The target is a quercetin 2,3-dioxygenase C-terminal cupin domain-containing protein from Solirubrobacterales.

Target sequence: MRTGEQLVDGRTGVQVVVLADAHDTGGAYGLLEVALPGGTCRSVGGRPAPLRLELEILHGHLLVDGDPLRAGDQVALAGDALARWTVEAGRGVLLLVEIRPGGHLRAAVQMLLDGD

Starting nanobody, numbered sequentially along the chain: EVQLVESGGGLVQPGGSLRLSCAASGVTFSVETVGWFRQAPGKGREFVATHYSAEDRSRTNYADSVKGRFTISRDNAGNSVYLQMNSLRAEDTAVYYCLFLVLDEDDYVPFEAYWGQGTQVTVSS

Predicted starting complex, target first:
């Protein structure tokens, strides 16, 4: 994964921009801007790797295991914890996502797009 | 047609300051994330700073190597973004690129990324 890289999953419409990779942060974290289309419903996580996602909702609403998160809300998720993400029909949701540690950025991007 | 023009680069001594500007034209949709990235010879593109803002919300992120020295800002209309660079070091030498992420007014997905052509910053004795 390279800083400035833009990835789009043609099947789901999920879109990722890599704002910072591990090189940018000395391995401490990676930073992504992520767009999920309206109607997205998928399981995220369940990876055995010790990575964490720290999400901030920039726009829209995201449900995580049924719990609504709105713009400005922040949540931390363990990468080994499986969670169901749901985006209401309509405009979609925009997320800022920190991946810790940064060495797991590729695995996190694959988990967010379409490949666990 | 969206066009981004960077300016403000140049040659400066270590410890000096520069202010970069990026002006966007042709933007008809909301620009909510702006950023600065840099690329040194023989290296990949590096993150410098991003600034997200919409309505009454904002979020700024800096690369660890520039925290406390660089400040990203944007004008009220959001069509210009700036990078104030202080206490410059030789390792800050790079071509600096601005980034605008433009969202559709009716649908936040997908967004489009626009990059400037770059402005050279050289920090040398």
């Amino acid at each position: 994964m390279r800083t400035g890289e833009q990835l789009v999953d043609g099947r789901t419409g999920v879109q990722v921009v890599v704002l910072a990779d591990a090189h940018d942060t000395g391995g401490a974290y990676g930073l992504l801007e992520v767009a999920l289309p309206g109607g997205t419903c998928r399981s995220v996580g369940g990876r055995p790797a010790p990575l964490r996602l720290e999400l901030e909702i920039l726009h829209g609403h995201l449900l995580v295991d049924g719990d609504p998160l709105r713009a400005g809300d922040q949540v931390a998720l363990a990468g080994d914890a499986l969670a169901r993400w749901t985006v209401e029909a309509g405009r979609g949701v925009l997320l800022l996502v920190e991946i810790r540690p940064g060495g797991h950025l590729r695995a996190a991007v694959q988990m967010l797009l379409d490949g666990d | 047609e969206v066009q981004l023009v960077e300016s403000g680069g140049g040659l400066v001594q270590p410890g000096g300051s520069l202010r970069l500007s990026c002006a966007a034209s042709g933007v008809t949709f909301s620009v909510e994330t702006v950023g600065w990235f840099r690329q040194a010879p023989g290296k990949g593109r590096e993150f410098v700073a991003t600034h997200y803002s919409a309505e009454d919300r904002s979020r700024t992120n800096y690369a660890d190597s520039v925290k406390g020295r660089f400040t990203i800002s944007r004008d009220n209309a959001g069509n210009s973004v700036y990078l104030q660079m202080n206490s410059l070091r030789a390792e800050d030498t790079a071509v600096y690129y601005c980034l605008f992420l433009v969202l559709d007014e009716d649908d936040y997905v997908p967004f489009e990324a626009y990059w400037g052509q770059g402005t050279q910053v050289t920090v040398s004795s």

Every verdict on binding here, like every structure, came from prediction rather than measurement.

The first variant, Arg59→Lys + Leu101→Tyr, ranked far lower than the starting nanobody, which remained the template. In CDR2, Arg59 had formed salt bridges with the target's Glu56 and Glu98 and rested against its Leu96, while Leu101 in CDR3 grazed target Glu33. Lysine may bridge two carboxylates less well than arginine, but the variant had no reliable pose, and either mutation could have been responsible.

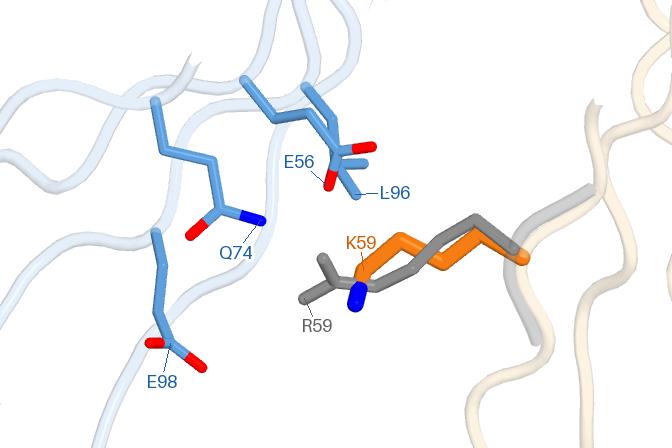
Arg59→Lys, with the old side chain in gray, the new one in orange and target Glu56, Gln74, Leu96 and Glu98 in blue. These views use one predicted model apiece and draw its polar contacts as dashes; the discussion ignores those that don't recur across predictions.

Tyr108→Pro in CDR3 ranked higher and became the template. The tyrosine had lain against target His59 and Arg91; proline kept the His59 contact and traded Arg91 for Gly92. Its compact ring may fit this target loop better, or its restricted backbone may steady CDR3.

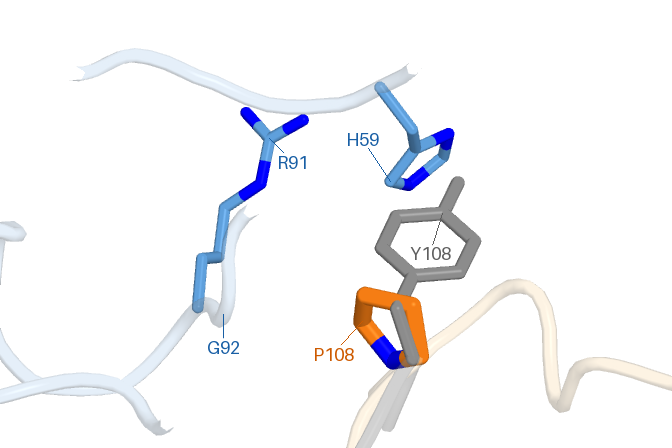
Tyr108→Pro beside target His59, Arg91 and Gly92.

With Leu99→Glu, also in CDR3, the design ranked far lower. Leucine had only brushed target Leu19, but glutamate brought a negative charge close to target Glu33, making repulsion a likely cause. The pose shifted, and although binder Val109 reached target Gln15, Phe47 lost its contacts with target Asp24 and Arg59 lost its salt bridge to target Glu98.

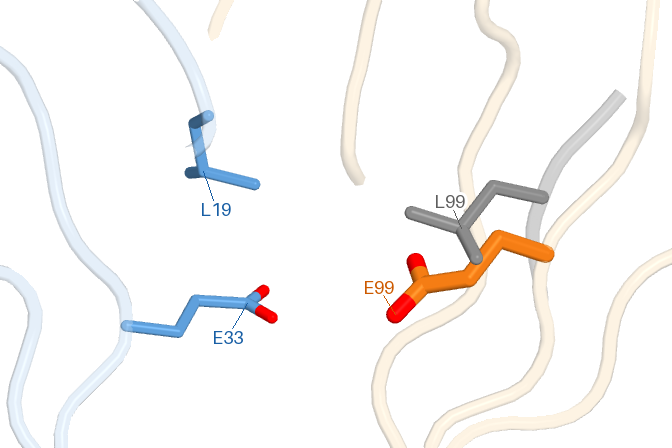
Leu99→Glu with target Leu19 and Glu33.

Tyr52→His in CDR2 ranked higher and was carried forward. Tyrosine had touched target Leu58 and hydrogen-bonded to its backbone, whereas histidine settled against target Leu96. Binder Glu32, Ala54 and Glu55 picked up contacts with target Leu94, Leu58 and Ala71, respectively, while binder Thr50 and Arg57 gave some up. The smaller ring may have let the surrounding loops sit more comfortably on this leucine-rich surface.

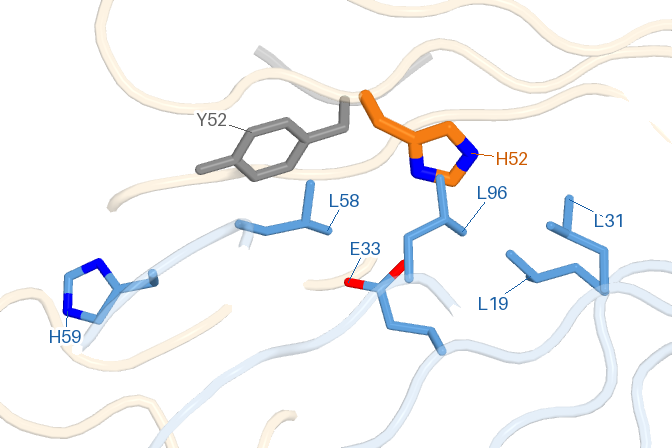
Tyr52→His among target Leu31, Glu33, Leu58 and Leu96.

At the same position, His52→Met ranked far lower than the new template. Methionine still reached target Leu96, but binder Thr33 and Phe111 no longer packed against target Glu33. New contacts, including a salt bridge from binder Arg57 to target Glu56, did not compensate. A compact polar ring seemed to suit this spot better than a flexible, greasy chain.

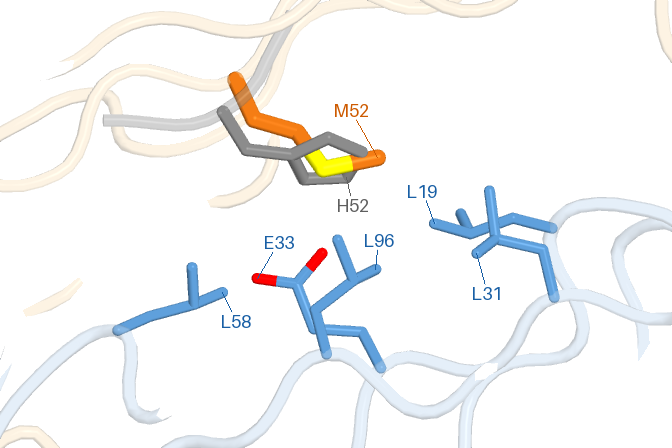
His52→Met among target Leu31, Glu33, Leu58 and Leu96.

The charge reversal Arg59→Asp ranked far lower. It removed the salt bridges to target Glu56 and Glu98, along with the contact to target Leu96, and left a carboxylate near Glu56. Attraction to this acidic patch had probably turned into repulsion.

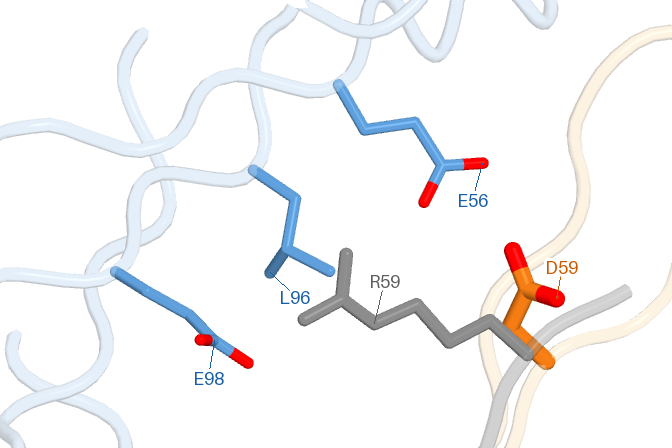
Arg59→Asp facing target Glu56, Leu96 and Glu98.

Next came His52→Leu + Glu55→Trp, which ranked far lower. In the template, these CDR2 residues touched target Leu96 and Ala71, respectively, but the variant could not be placed with confidence. The result fit a preference for histidine at position 52, though the bulky tryptophan could equally have caused it.

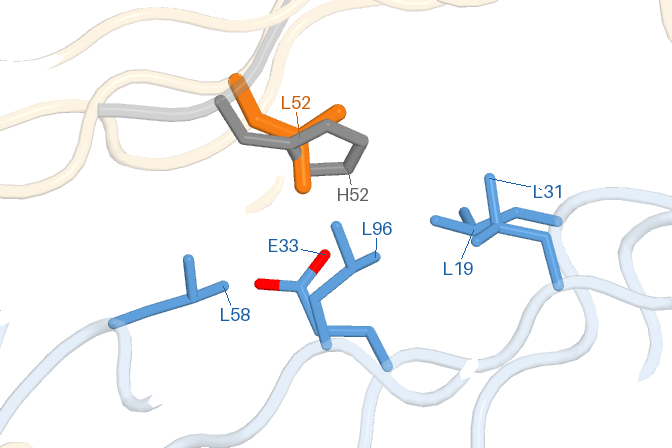
His52→Leu with target Leu31, Glu33, Leu58 and Leu96.

Ala54→Pro + Leu101→Thr ranked far below the template. Proline kept alanine's contact with target Leu58, and threonine kept leucine's contact with target Glu33 while adding a hydrogen bond. Binder Thr33 stopped packing against that glutamate, but the contacts hardly explained so large a fall. Proline may have strained the CDR2 backbone, although it was never tested alone.

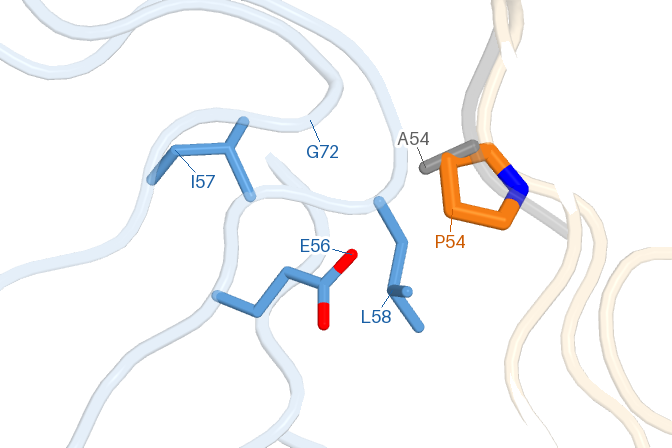
Ala54→Pro near target Glu56, Ile57, Leu58 and Gly72.

Val109→Ile in CDR3 left the ranking about level, so the template kept valine. Valine had nestled against target Ala35, Leu36 and Pro37, whereas the larger isoleucine found no consistent partner. Elsewhere, binder Asp64 gained a hydrogen bond to the backbone of target Gly26, perhaps offsetting the loss.

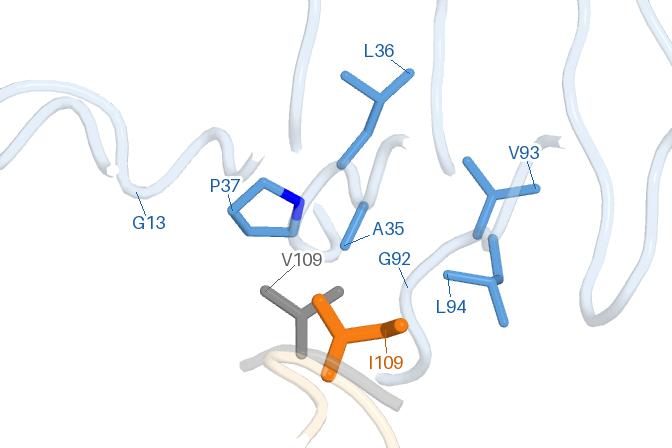
Val109→Ile beside target Ala35, Leu36 and Pro37.

A variant with two new aromatics in CDR2, Ala54→Trp + Arg57→Tyr, ranked far lower. Alanine had touched target Leu58, and arginine had skimmed target Gly72. Tryptophan now hydrogen-bonded to target His59 and tyrosine to target Glu56, and both packed against nearby residues. However, binder Phe47 lost target Leu19, Glu55 lost target Ala71, and Asp64 lost its backbone hydrogen bond with target Asp24. Making room for the rings may have pulled the framework out of position.

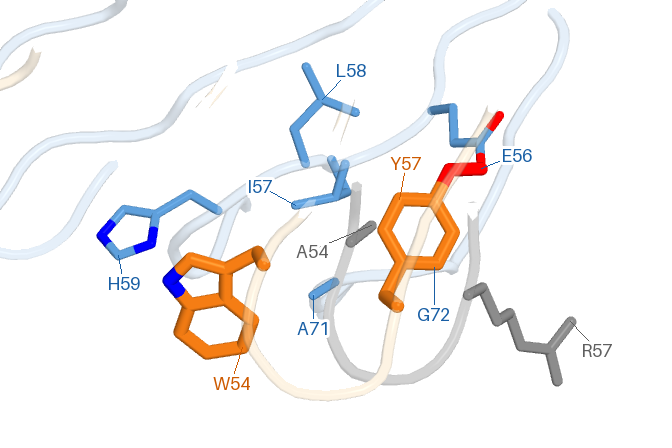
Ala54→Trp + Arg57→Tyr with target Glu56, Leu58, His59, Ala71 and Gly72.

Ser53→Ala ranked lower. Both versions of this CDR2 residue made only glancing contact with target Leu58, and the variant even gained a hydrogen bond from His52 to target Glu33 and a salt bridge from Arg57 to target Glu56. The contacts did not account for the drop; the serine hydroxyl may have helped shape the loop.

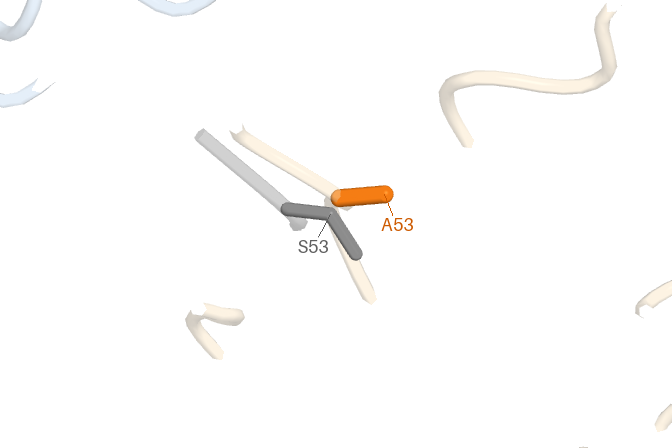
Ser53→Ala, with no target residue close enough to be drawn.

Glu32→Ser + Leu101→Glu ranked about the same as the template and was not kept. Position 32 in CDR1 moved from target Leu94 to target His59, while position 101 swapped packing against target Glu33 for a like charge beside it. Removing one acid, or new contacts such as a backbone hydrogen bond from binder Glu105 to target Arg91, may have balanced the expected repulsion.

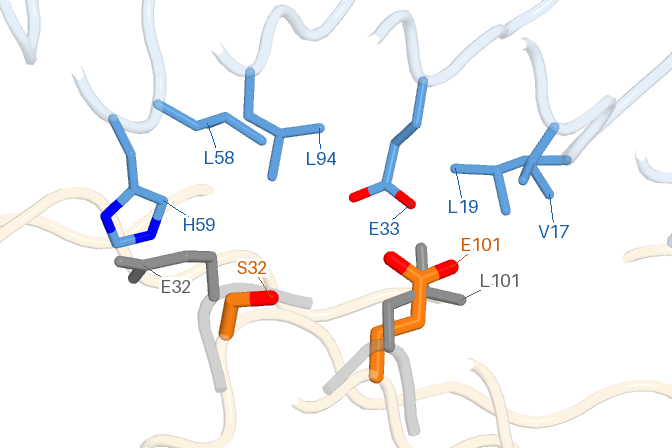
Glu32→Ser + Leu101→Glu with target Glu33, Leu58, His59 and Leu94.

The pair Glu32→Gln + Glu105→Asp ranked higher and became the template. Glutamine kept the contact with target Leu94 and added Leu58, plausibly because a neutral amide is easier to bury against leucines than a charge. In CDR3, Glu105 had scarcely reached target His59, and Asp105 had no stable contact, but binder Phe29 now leaned on that histidine and Asp106 hydrogen-bonded to it. Either mutation, or both, could have produced the gain.

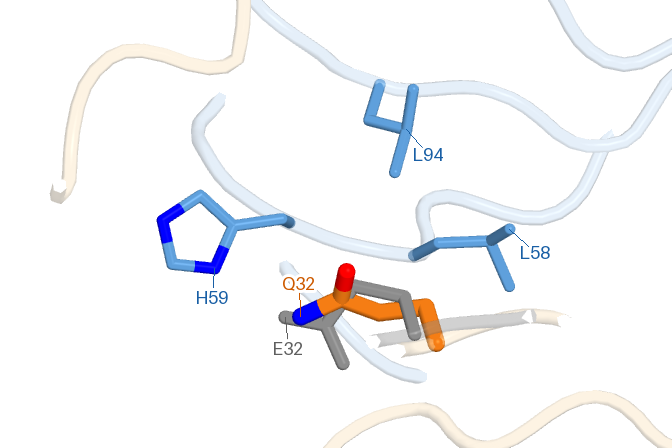
Glu32→Gln beside target Leu58, His59 and Leu94.

On that template, Gln32→Val ranked lower. Valine held on to target Leu94 but not Leu58. Although binder His52 gained a hydrogen bond to target Glu33, binder Phe29, Asn61 and Leu103 lost interactions with target His59, Tyr29 and Leu94, respectively. Removing the charge was apparently not the whole story here, and glutamine's reach may have mattered too.

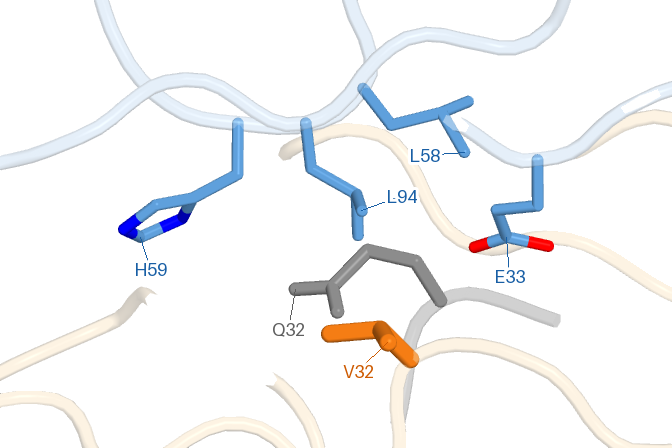
Gln32→Val with target Glu33, Leu58, His59 and Leu94.

Thr33→Val + Glu55→Phe ranked far lower. Binder Thr33 had hydrogen-bonded to target Glu33, and binder Glu55 had rested on target Ala71. Valine resembles threonine in shape but lacks its hydroxyl, while phenylalanine replaces a charge with a bulky ring. With no trustworthy pose and neither mutation tested alone, the cause stayed unresolved.

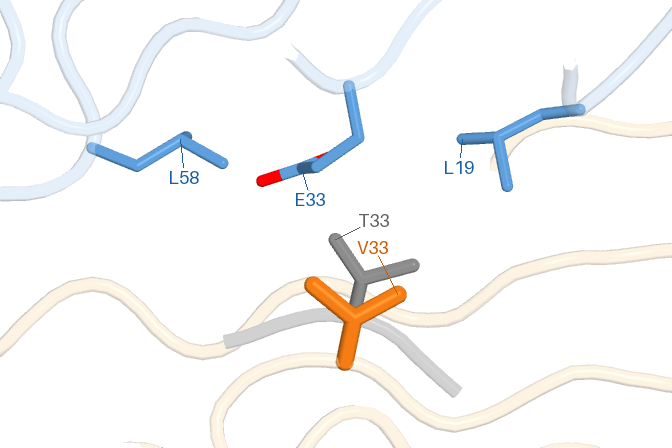
Thr33→Val near target Leu19, Glu33 and Leu58.

The best design overall carried Glu32→Gln + Tyr52→His + Glu105→Asp + Tyr108→Pro. It ranked far higher than the starting nanobody, and its interface was predicted with confidence.

Final sequence: EVQLVESGGGLVQPGGSLRLSCAASGVTFSVQTVGWFRQAPGKGREFVATHHSAEDRSRTNYADSVKGRFTISRDNAGNSVYLQMNSLRAEDTAVYYCLFLVLDDDDPVPFEAYWGQGTQVTVSS

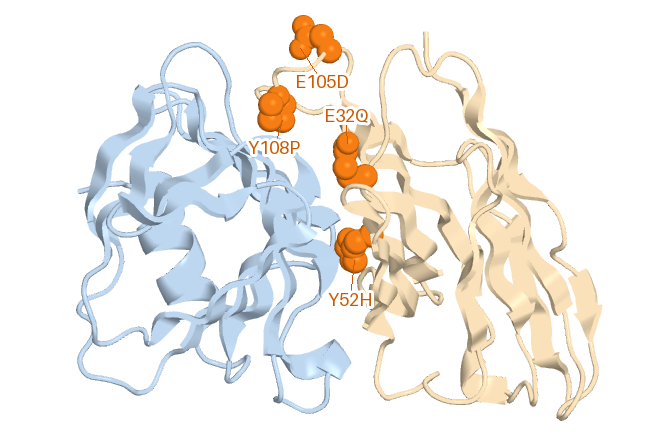
The final complex, with the target in pale blue, the binder in pale orange and the side chains that differ from the start as orange spheres.

Against this target, the predictions favored a binder that met the acidic residues with suitable partners: Arg59 for target Glu56 and Glu98, and the hydroxyl of Thr33 for target Glu33. On the target's patch of Leu58, Leu94 and Leu96, they favored modestly sized side chains, with glutamine at 32, histidine at 52 and proline at 108, while Ser53 and Ala54 stayed in place. Binder Phe111 covered target Gln15, Val17 and Ala35, and the framework's Phe37 and Phe47 covered target Leu19, though these aromatics were never varied.

The predictions disfavored acids at binder positions 59 and 99, methionine at 52, valine at 32 and alanine at 53. They also went against every variant that put a new large aromatic at 54, 55 or 57, although those mutations were only tested in pairs. Extra hydrogen bonds and salt bridges were no guarantee of a higher rank, especially when established contacts were lost elsewhere.